The target was endoribonuclease YbeY from the Parcubacteria group.

Target sequence, whose residues carry no prefix below: MLTIDLSGRPPRGVTADSMQKLTVAAFRMAGGIGDVHVTFSVVDDRTMMGLNFRHRGVKGTTDVLSFAYGTDKDGWPEPDRDGSHKLLGEIVISRPQVSRQAKKIGRTVADEFSVMVVHGVLHLMGYDHATRWQEDEMFGLQHEILMSQRIIFHP

Starting antibody Fv, with heavy (H:) and light (L:) chains each numbered sequentially: VH: EVQLVESGGGLVQPGGSLRLSCAASGFTFGLAYMHWVRQAPGKGLEWVAYIRVSDGDTYYADSVKGRFTISADTSKNTAYLQMNSLRAEDTAVYYCARAALVFYDGQPPKQVLVYWGQGTLVTVSS VL: DIQMTQSPSSLSASVGDRVTITCRASQSINNRLAWYQQKPGKAPKLLIYSASDLYSGVPSRFSGSRSGTDFTLTISSLQPEDFATYYCQQYSSIPFTFGQGTKVEIK

The predicted pose of the binder on its target:
């Protein structure tokens, strides 16, 4: 079973249950199997700016940061043969930054936040977009995942 | 649904070359880990190679290193195995497989072969 | 390279029997072991990964266990459709090596 912990308050229209369903879809559609745990932290810009500077050396806020379990900022560690826990990692999302981005592009805040959840999960799984080609493939998968979950938004 | 269809097998003389193809559908190919696994007639399974399609990194079994090349073409959703300097012991059914990722604490993800094609037969004989 | 020693090479059993197949790794692989079923003329199918985790859709009569570098696949009550060859595979490190296989024949 995939489980999440959530600290902080997600935007209106997003619940812990909806985040768990979205995280499951992202993990499975990106090729993951087995049971994992993801920690989410919804933070303000001040907290995100501090984290962004400490961990990436970049001044300013950002929308999402991902921290894979058992890694520092120097990259994915070489295999540790004693690993037994199934913690995938932590995803930190700035609610104010997401709100500004949503308004700028004409998307609801809930939808933009959901994009960040999926994006964070894919990064925890080791996918990135360092090249234009990787960026296109990764965003294609994100779109597929989000489309699969929008059936849930209806009634 | 995930589908993998191998092709390009056939009869070839020792020292010859052959290129196998694995046409893929039902998943994001550009982010996949694609493998070749072979099985000599009446024998067990032997892992041959894999490619991380996202960045093109490749890995090979010692028995084929320097003779075989795995590659991928994302515009065609197809992985390839170029086989050169073929030997009689390369005779096998060649399977294409796509890995799923399993995560363990403090570790890079591990690859488990979940999706397999039907296989294509390569016979190396005089 | 990590060698996977699988035993027995073949066995015969009746429907309803408990069947046990073993696999030993030449060095520690933690739990990075998979079990596959292969029927004649078909590709392998994943049964178990992480030594004991049942893959989706696999019947609960299949189970796996680990004691150090010794791994066991158990079929608690053999069914006619379980006639196949079974392989273990380590996926801890490259090259990903398979056991030699165990052919299960039903009497």
């Amino acid at each position: 079973m995939l489980t999440i912990d959530l600290s902080g308050r997600p935007p209106r229209g997003v619940t812990a249950d909806s985040m768990q369903k979205l995280t499951v879809a992202a993990f499975r559609m990106a090729g993951g199997i087995g049971d994992v745990h993801v920690t989410f932290s919804v933070v303000d810009d001040r907290t995100m700016m501090g984290l962004n500077f400490r961990h990436r050396g970049v001044k300013g806020t950002t929308d999402v940061l991902s921290f894979a379990y058992g890694t520092d900022k120097d990259g994915w560690p070489e295999p540790d043969r004693d690993g037994s826990h199934k913690l995938l990692g932590e995803i930190v999302i700035s609610r104010p930054q997401v709100s500004r981005q949503a308004k700028k592009i004409g998307r609801t805040v809930a939808d933009e936040f959901s994009v960040m959840v999926v994006h964070g999960v894919l990064h925890l799984m080791g996918y990135d977009h360092a090249t234009r080609w990787q960026e296109d493939e990764m965003f294609g998968l994100q779109h597929e995942i989000l489309m699969s979950q929008r059936i849930i938004f209806h009634p | 649904e995930v589908q993998l269809v191998e092709s390009g097998g056939g009869l070839v003389q020792p020292g010859g070359s052959l290129r196998l193809s694995c046409a893929a559908s039902g998943f994001t190919f550009g982010l996949a880990y694609m493998h070749w696994v072979r099985q000599a007639p009446g024998k067990g399974l032997e892992w041959v190679a894999y490619i991380r399609v996202s960045d093109g990194d490749t890995y090979y079994a010692d028995s084929v290193k320097g003779r075989f090349t795995i590659s991928a073409d994302t515009s065609k959703n197809t992985a390839y195995l170029q086989m050169n300097s073929l030997r009689a012991e390369d005779t096998a059914v060649y399977y294409c497989a796509r890995a799923a990722l399993v995560f363990y604490d403090g570790q890079p993800p591990k690859q488990v072969l979940v999706y397999w094609g039907q296989g294509t037969l390569v016979t190396v004989s005089s | 390279d990590i060698q996977m020693t699988q035993s027995p090479s073949s066995l015969s059993a009746s429907v309803g029997d408990r069947v046990t197949i073993t696999c030993r790794a030449s060095q520690s692989i933690n739990n990075r072991l998979a079990w596959y079923q292969q029927k004649p003329g078909k590709a392998p199918k994943l049964l178990i990964y992480s030594a004991s985790d049942l893959y989706s859709g696999v019947p609960s009569r299949f189970s796996g266990s680990r004691s150090g570098t010794d791994f066991t696949l158990t079929i608690s009550s053999l069914q006619p459709e379980d006639f196949a060859t079974y392989y273990c595979q380590q996926y801890s490190s490259i090259p990903f090596t398979f056991g030699q296989g165990t052919k299960v024949e039903i009497k």

All structures and binding effects described here were predicted by computation, and none was measured.

The first design made the swap L:R32K in CDR-L1, where the arginine grazed D80. Predicted affinity was about unchanged, and the starting design remained the running best. The lysine found no lasting contact, but it kept the positive charge near an acidic residue.

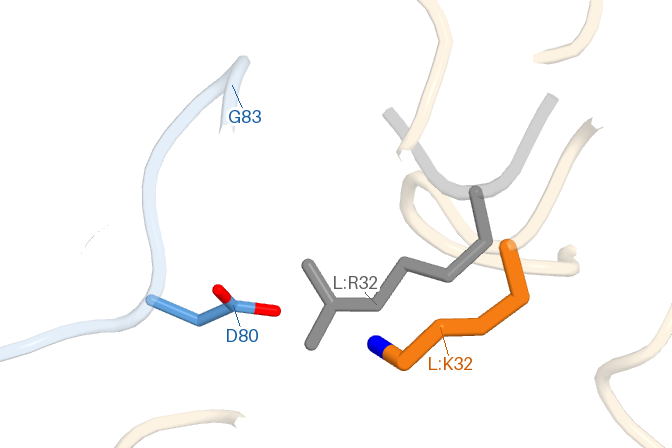
L:R32K near D80 and G83, with the old side chain gray, the new one orange and target residues blue. Dashes in these pictures mark polar contacts in a single prediction; only those that persist from model to model count as bonds in the text.

H:G30D replaced a CDR-H1 glycine that brushed W133 and E137. The design was predicted to bind about as tightly as the start and was set aside. The aspartate had no steady partner. The pose shifted, bringing H:S54 and H:L101 against Y127 while L:Y49 lost its packing on G34, changes that may have offset each other.

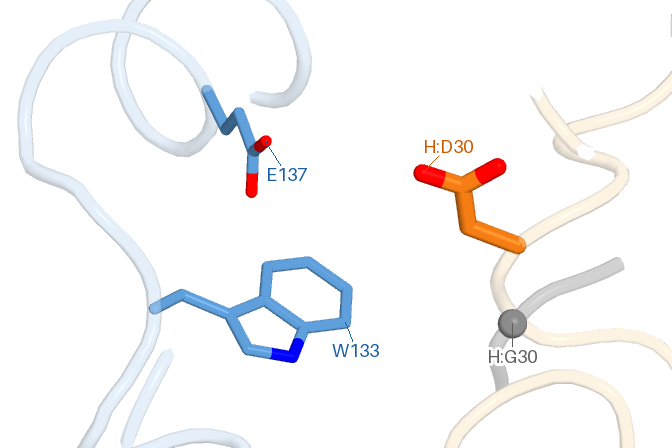
H:G30D beside W133 and E137.

The next design paired H:S54N with H:F103I. The CDR-H2 serine lightly touched W133 and Q134, and the CDR-H3 phenylalanine packed against F27, L88 and M125. Predicted affinity held level, so neither swap was kept. In a shifted pose, the asparagine met Y127, while the isoleucine retained the hydrophobic partners and added V36. A gain from one swap could have masked a loss from the other.

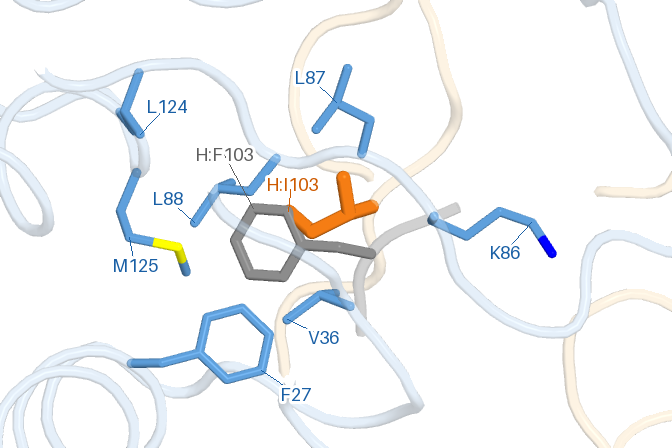
H:F103I among F27, V36, L88 and M125.

L:R32L returned to the arginine at the edge of D80. Predicted affinity fell sharply, and the swap was dropped. No reliable pose emerged. Since lysine had been tolerated, this position may need a positive or at least polar side chain, although so faint a contact hardly explained the size of the loss.

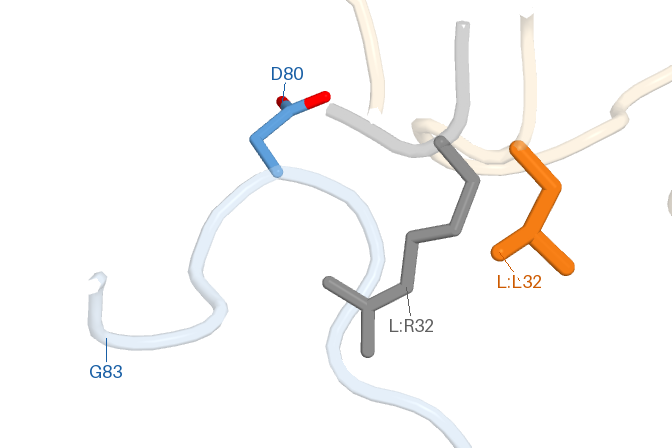
L:R32L near D80 and G83.

H:G30H altered the glycine beside W133 and E137, and H:Y104F altered a CDR-H3 tyrosine with no stable target contact. This design was predicted to bind much more weakly and was discarded. The complex could not be modelled with confidence, leaving the loss unexplained and attributable to either swap.

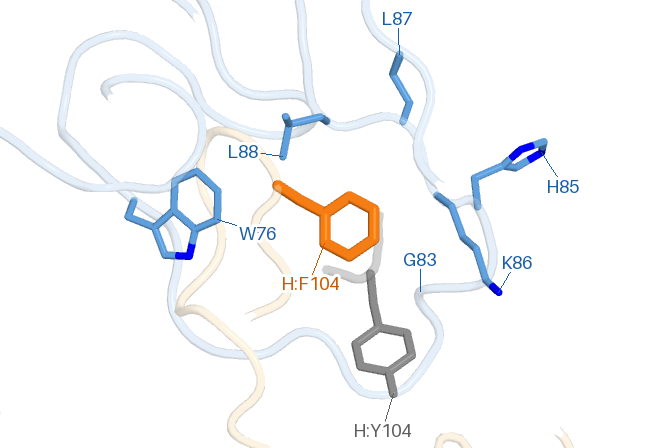
H:Y104F laid onto the earlier pose, near W76, G83, H85 and K86.

H:S54M and H:P108Y followed. The serine only skimmed W133 and Q134, and the CDR-H3 proline had no regular partner. Predicted affinity increased, and this design became the running best. The methionine packed against Y127, D128, W133, Q134 and M138, and H:R52 gained a hydrogen bond to the G126 backbone. The new tyrosine stayed free of the target. The longer, nonpolar methionine plausibly covered surface that serine could not reach, though neither swap was tested alone.

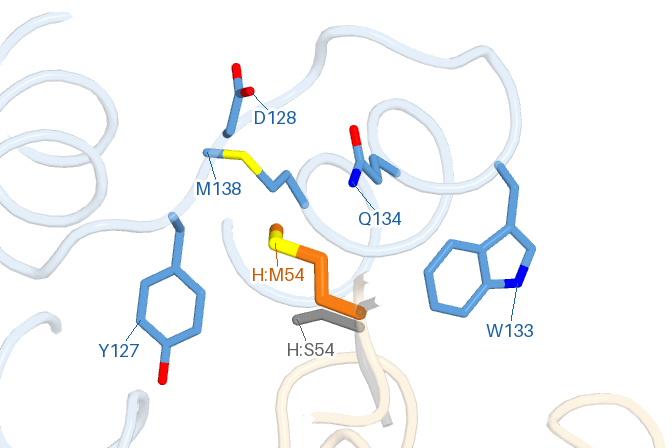
H:S54M with Y127, D128, W133, Q134 and M138.

On that background, H:R52K exchanged the CDR-H2 arginine that bonded to the G126 backbone. Predicted affinity scarcely moved, and the arginine stayed. Lysine preserved the bond and also lay against Y127, but H:M54 lost W133 and Q134, suggesting an even trade.

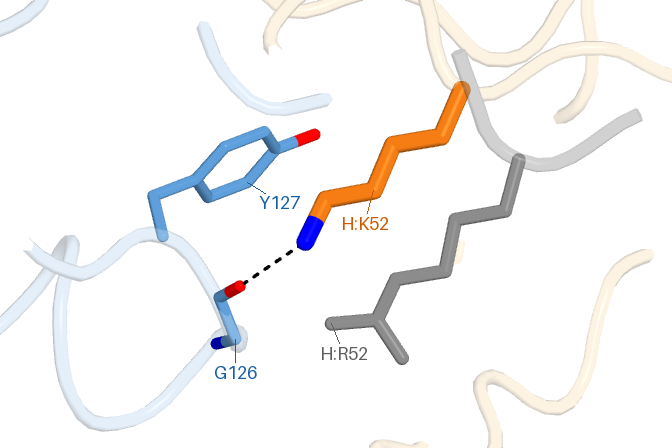
H:R52K beside G126 and Y127.

H:L31V shortened a CDR-H1 leucine resting on Y127, E137 and L141, while L:N31D changed a CDR-L1 asparagine that grazed G83. Predicted affinity decreased steeply, and the pair was not kept. The valine retained those partners and added a backbone hydrogen bond to Y127, and the aspartate formed a salt bridge with K86. However, H:R52 lost its bond to G126 and L:Y55 left I33. The contacts did not clearly account for so large a decline.

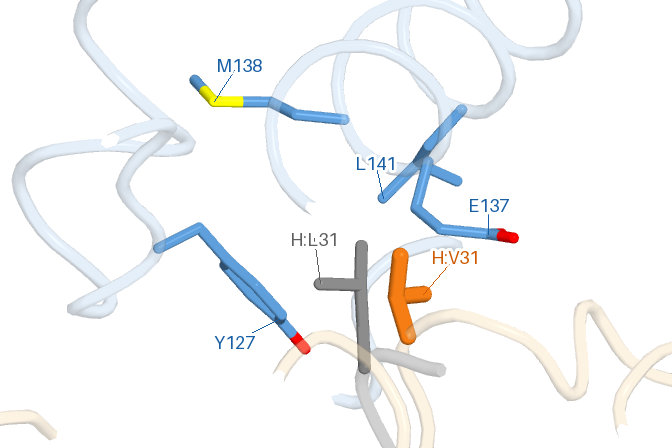
H:L31V against Y127, E137, M138 and L141.

H:V53F enlarged a CDR-H2 valine in slight contact with W133. The design was predicted to bind far more weakly, leaving the running best in place. The ring gained no real purchase on W133, and H:L31 came away from E137 and L141. The added bulk may have unseated the neighboring loop, and a new salt bridge between L:R66 and D80 did not compensate.

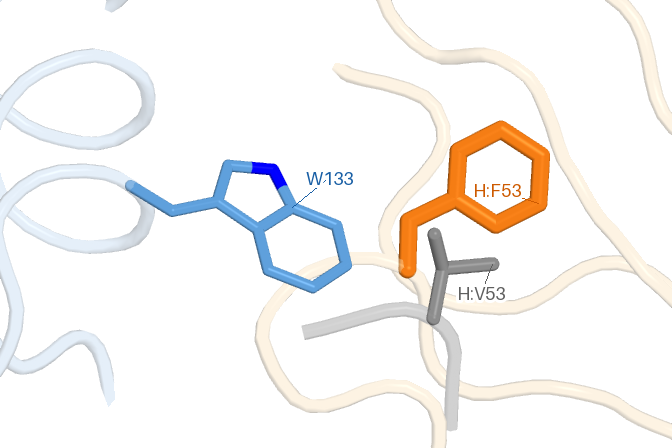
H:V53F next to W133.

H:F103I was then made alone, removing the ring that lay against F27, L88 and M125. Predicted affinity fell substantially, so phenylalanine was retained. Isoleucine reached V36 and K86 but lost M125, and the H:R52–G126 and H:M54–W133 contacts disappeared. The smaller, branched side chain probably filled this hydrophobic patch less well. Its earlier tolerance may have depended on H:N54 and the shifted pose.

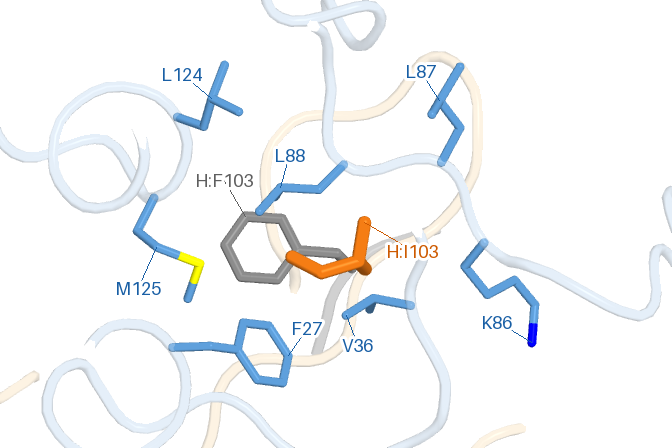
H:F103I with F27, V36, K86, L88 and M125.

Another design combined H:T28G with L:Y49H. The CDR-H1 threonine lightly contacted E137, L141 and E144, while the framework tyrosine covered I33 and G34 and hydrogen-bonded to the G34 backbone. A large decrease in predicted affinity followed, and both swaps were dropped. Glycine made no steady contact, and histidine held only I33. Losing the tyrosine's reach and hydroxyl was a plausible cause, but the threonine's removal could also have contributed.

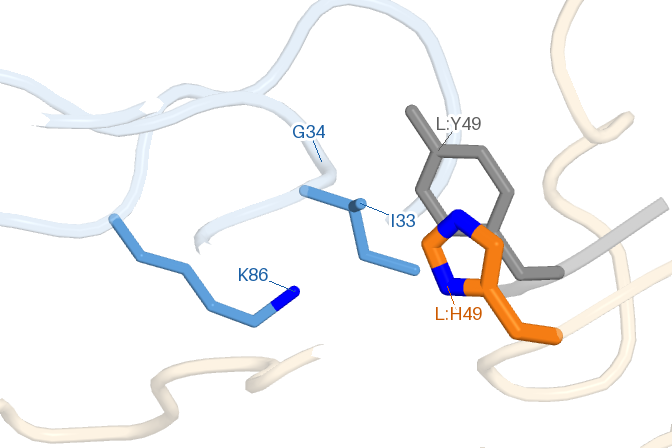
L:Y49H near I33, G34 and K86.

H:G106Q and H:Y108N both fell in CDR-H3, where the glycine brushed Y69 and G70 and the tyrosine had no steady partner. The design was predicted to bind much more weakly than the running best, which stood. The glutamine met A68 and L124 and bonded to the H123 backbone, while the asparagine remained unengaged. The pose moved, costing the H:R52–G126 and H:M54–W133 contacts. Either swap might have reshaped the loop.

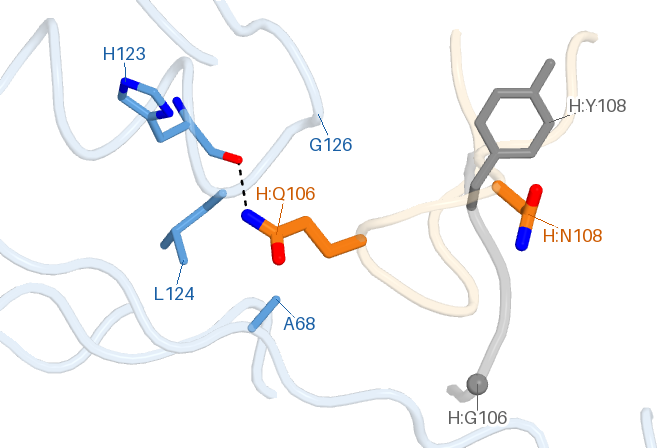
H:G106Q and H:Y108N near A68, H123, L124 and G126, with the old binder laid onto the new pose.

H:L31I and H:L101V replaced leucines with β-branched residues. H:L31 sat on Y127, E137 and L141, and H:L101 in CDR-H3 formed backbone-to-backbone hydrogen bonds with G31 and I33. Predicted affinity decreased markedly, and the leucines stayed. No trustworthy pose was obtained. Branching close to the backbone might have disturbed either site, but the effects could not be separated.

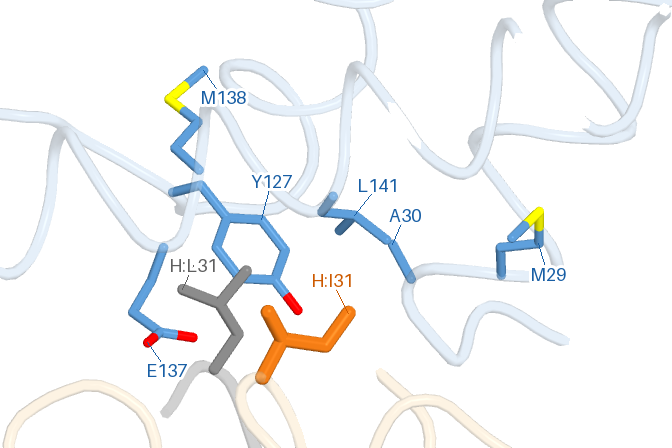
H:L31I with A30, Y127, E137 and L141.

H:M54W came together with H:Y104D. The methionine contacted Y127, D128, W133, Q134 and M138, and the tyrosine by then rested on G83. Predicted affinity rose, making this design the running best. Tryptophan traded W133 for E137 and added a hydrogen bond to the D128 backbone, while the aspartate only grazed K86. H:R52 lost its bond to G126. The broad indole and its NH donor probably suited this partly polar surface, though the aspartate may have shared in the gain.

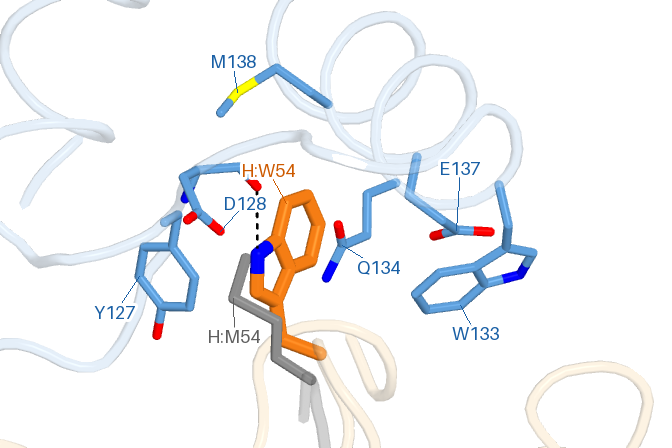
H:M54W with Y127, D128, W133, Q134, E137 and M138.

H:R52K was repeated on this background, where the arginine no longer had a steady contact. The design was predicted to bind more tightly and became the running best. Lysine restored the bond to the G126 backbone, H:W54 picked up W133, and H:D55 hydrogen-bonded to Q134. The slimmer lysine may have fitted better beside tryptophan. Beside methionine, arginine had already supplied the bond, which could explain why the same swap had then been neutral.

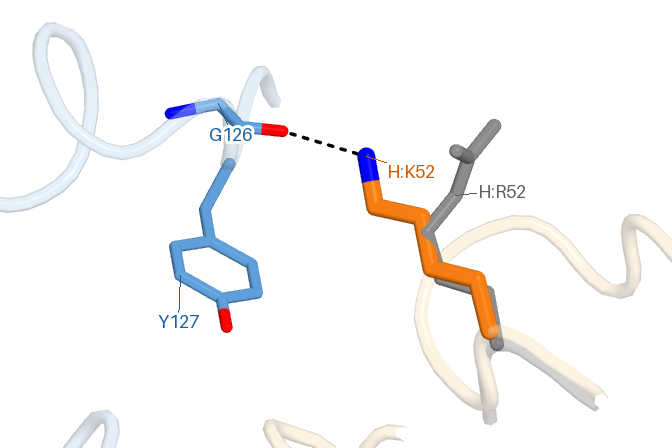
H:R52K near G126 and Y127.

This design was the best overall, carrying H:R52K, H:S54W, H:Y104D and H:P108Y relative to the start. It was predicted to bind far more tightly than the starting antibody, and its interface was modelled with confidence.

Final sequence: VH: EVQLVESGGGLVQPGGSLRLSCAASGFTFGLAYMHWVRQAPGKGLEWVAYIKVWDGDTYYADSVKGRFTISADTSKNTAYLQMNSLRAEDTAVYYCARAALVFDDGQYPKQVLVYWGQGTLVTVSS VL: DIQMTQSPSSLSASVGDRVTITCRASQSINNRLAWYQQKPGKAPKLLIYSASDLYSGVPSRFSGSRSGTDFTLTISSLQPEDFATYYCQQYSSIPFTFGQGTKVEIK

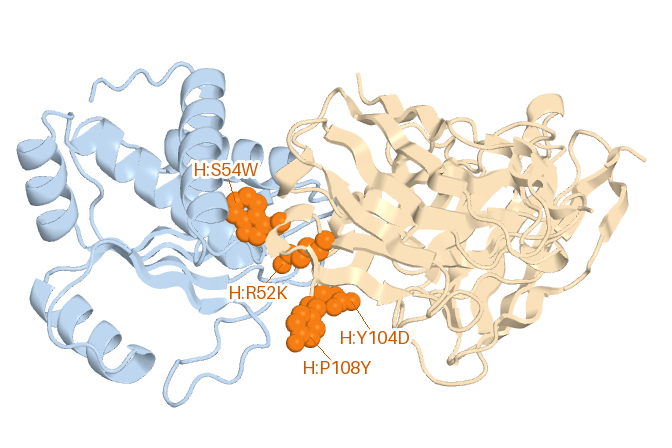
The final complex, with the target pale blue, the binder pale orange and the side chains that differ from the start as orange spheres.

The predictions favored a large side chain at H:54, best of all tryptophan, spanning Y127, D128 and the helix from W133 to L141, with lysine beside it at H:52 bonding to the G126 backbone. They also favored retaining leucine at H:31 against Y127 and L141, and phenylalanine at H:103 against F27, L88 and M125. The loop around I33 was held by the H:L101 backbone, the small nonpolar H:A100 and H:V102, and the aromatic L:Y49.

Swaps to avoid on this evidence were phenylalanine at H:53, leucine at L:32 and isoleucine alone at H:103. Paired swaps that placed β-branched residues at H:31 or H:101, histidine at H:30 or L:49, or glutamine at H:106 were also disfavored, though individual blame remained uncertain. New salt bridges around the rim did not rescue predicted affinity in designs that lost contacts near G126, Y127 and the adjoining helix.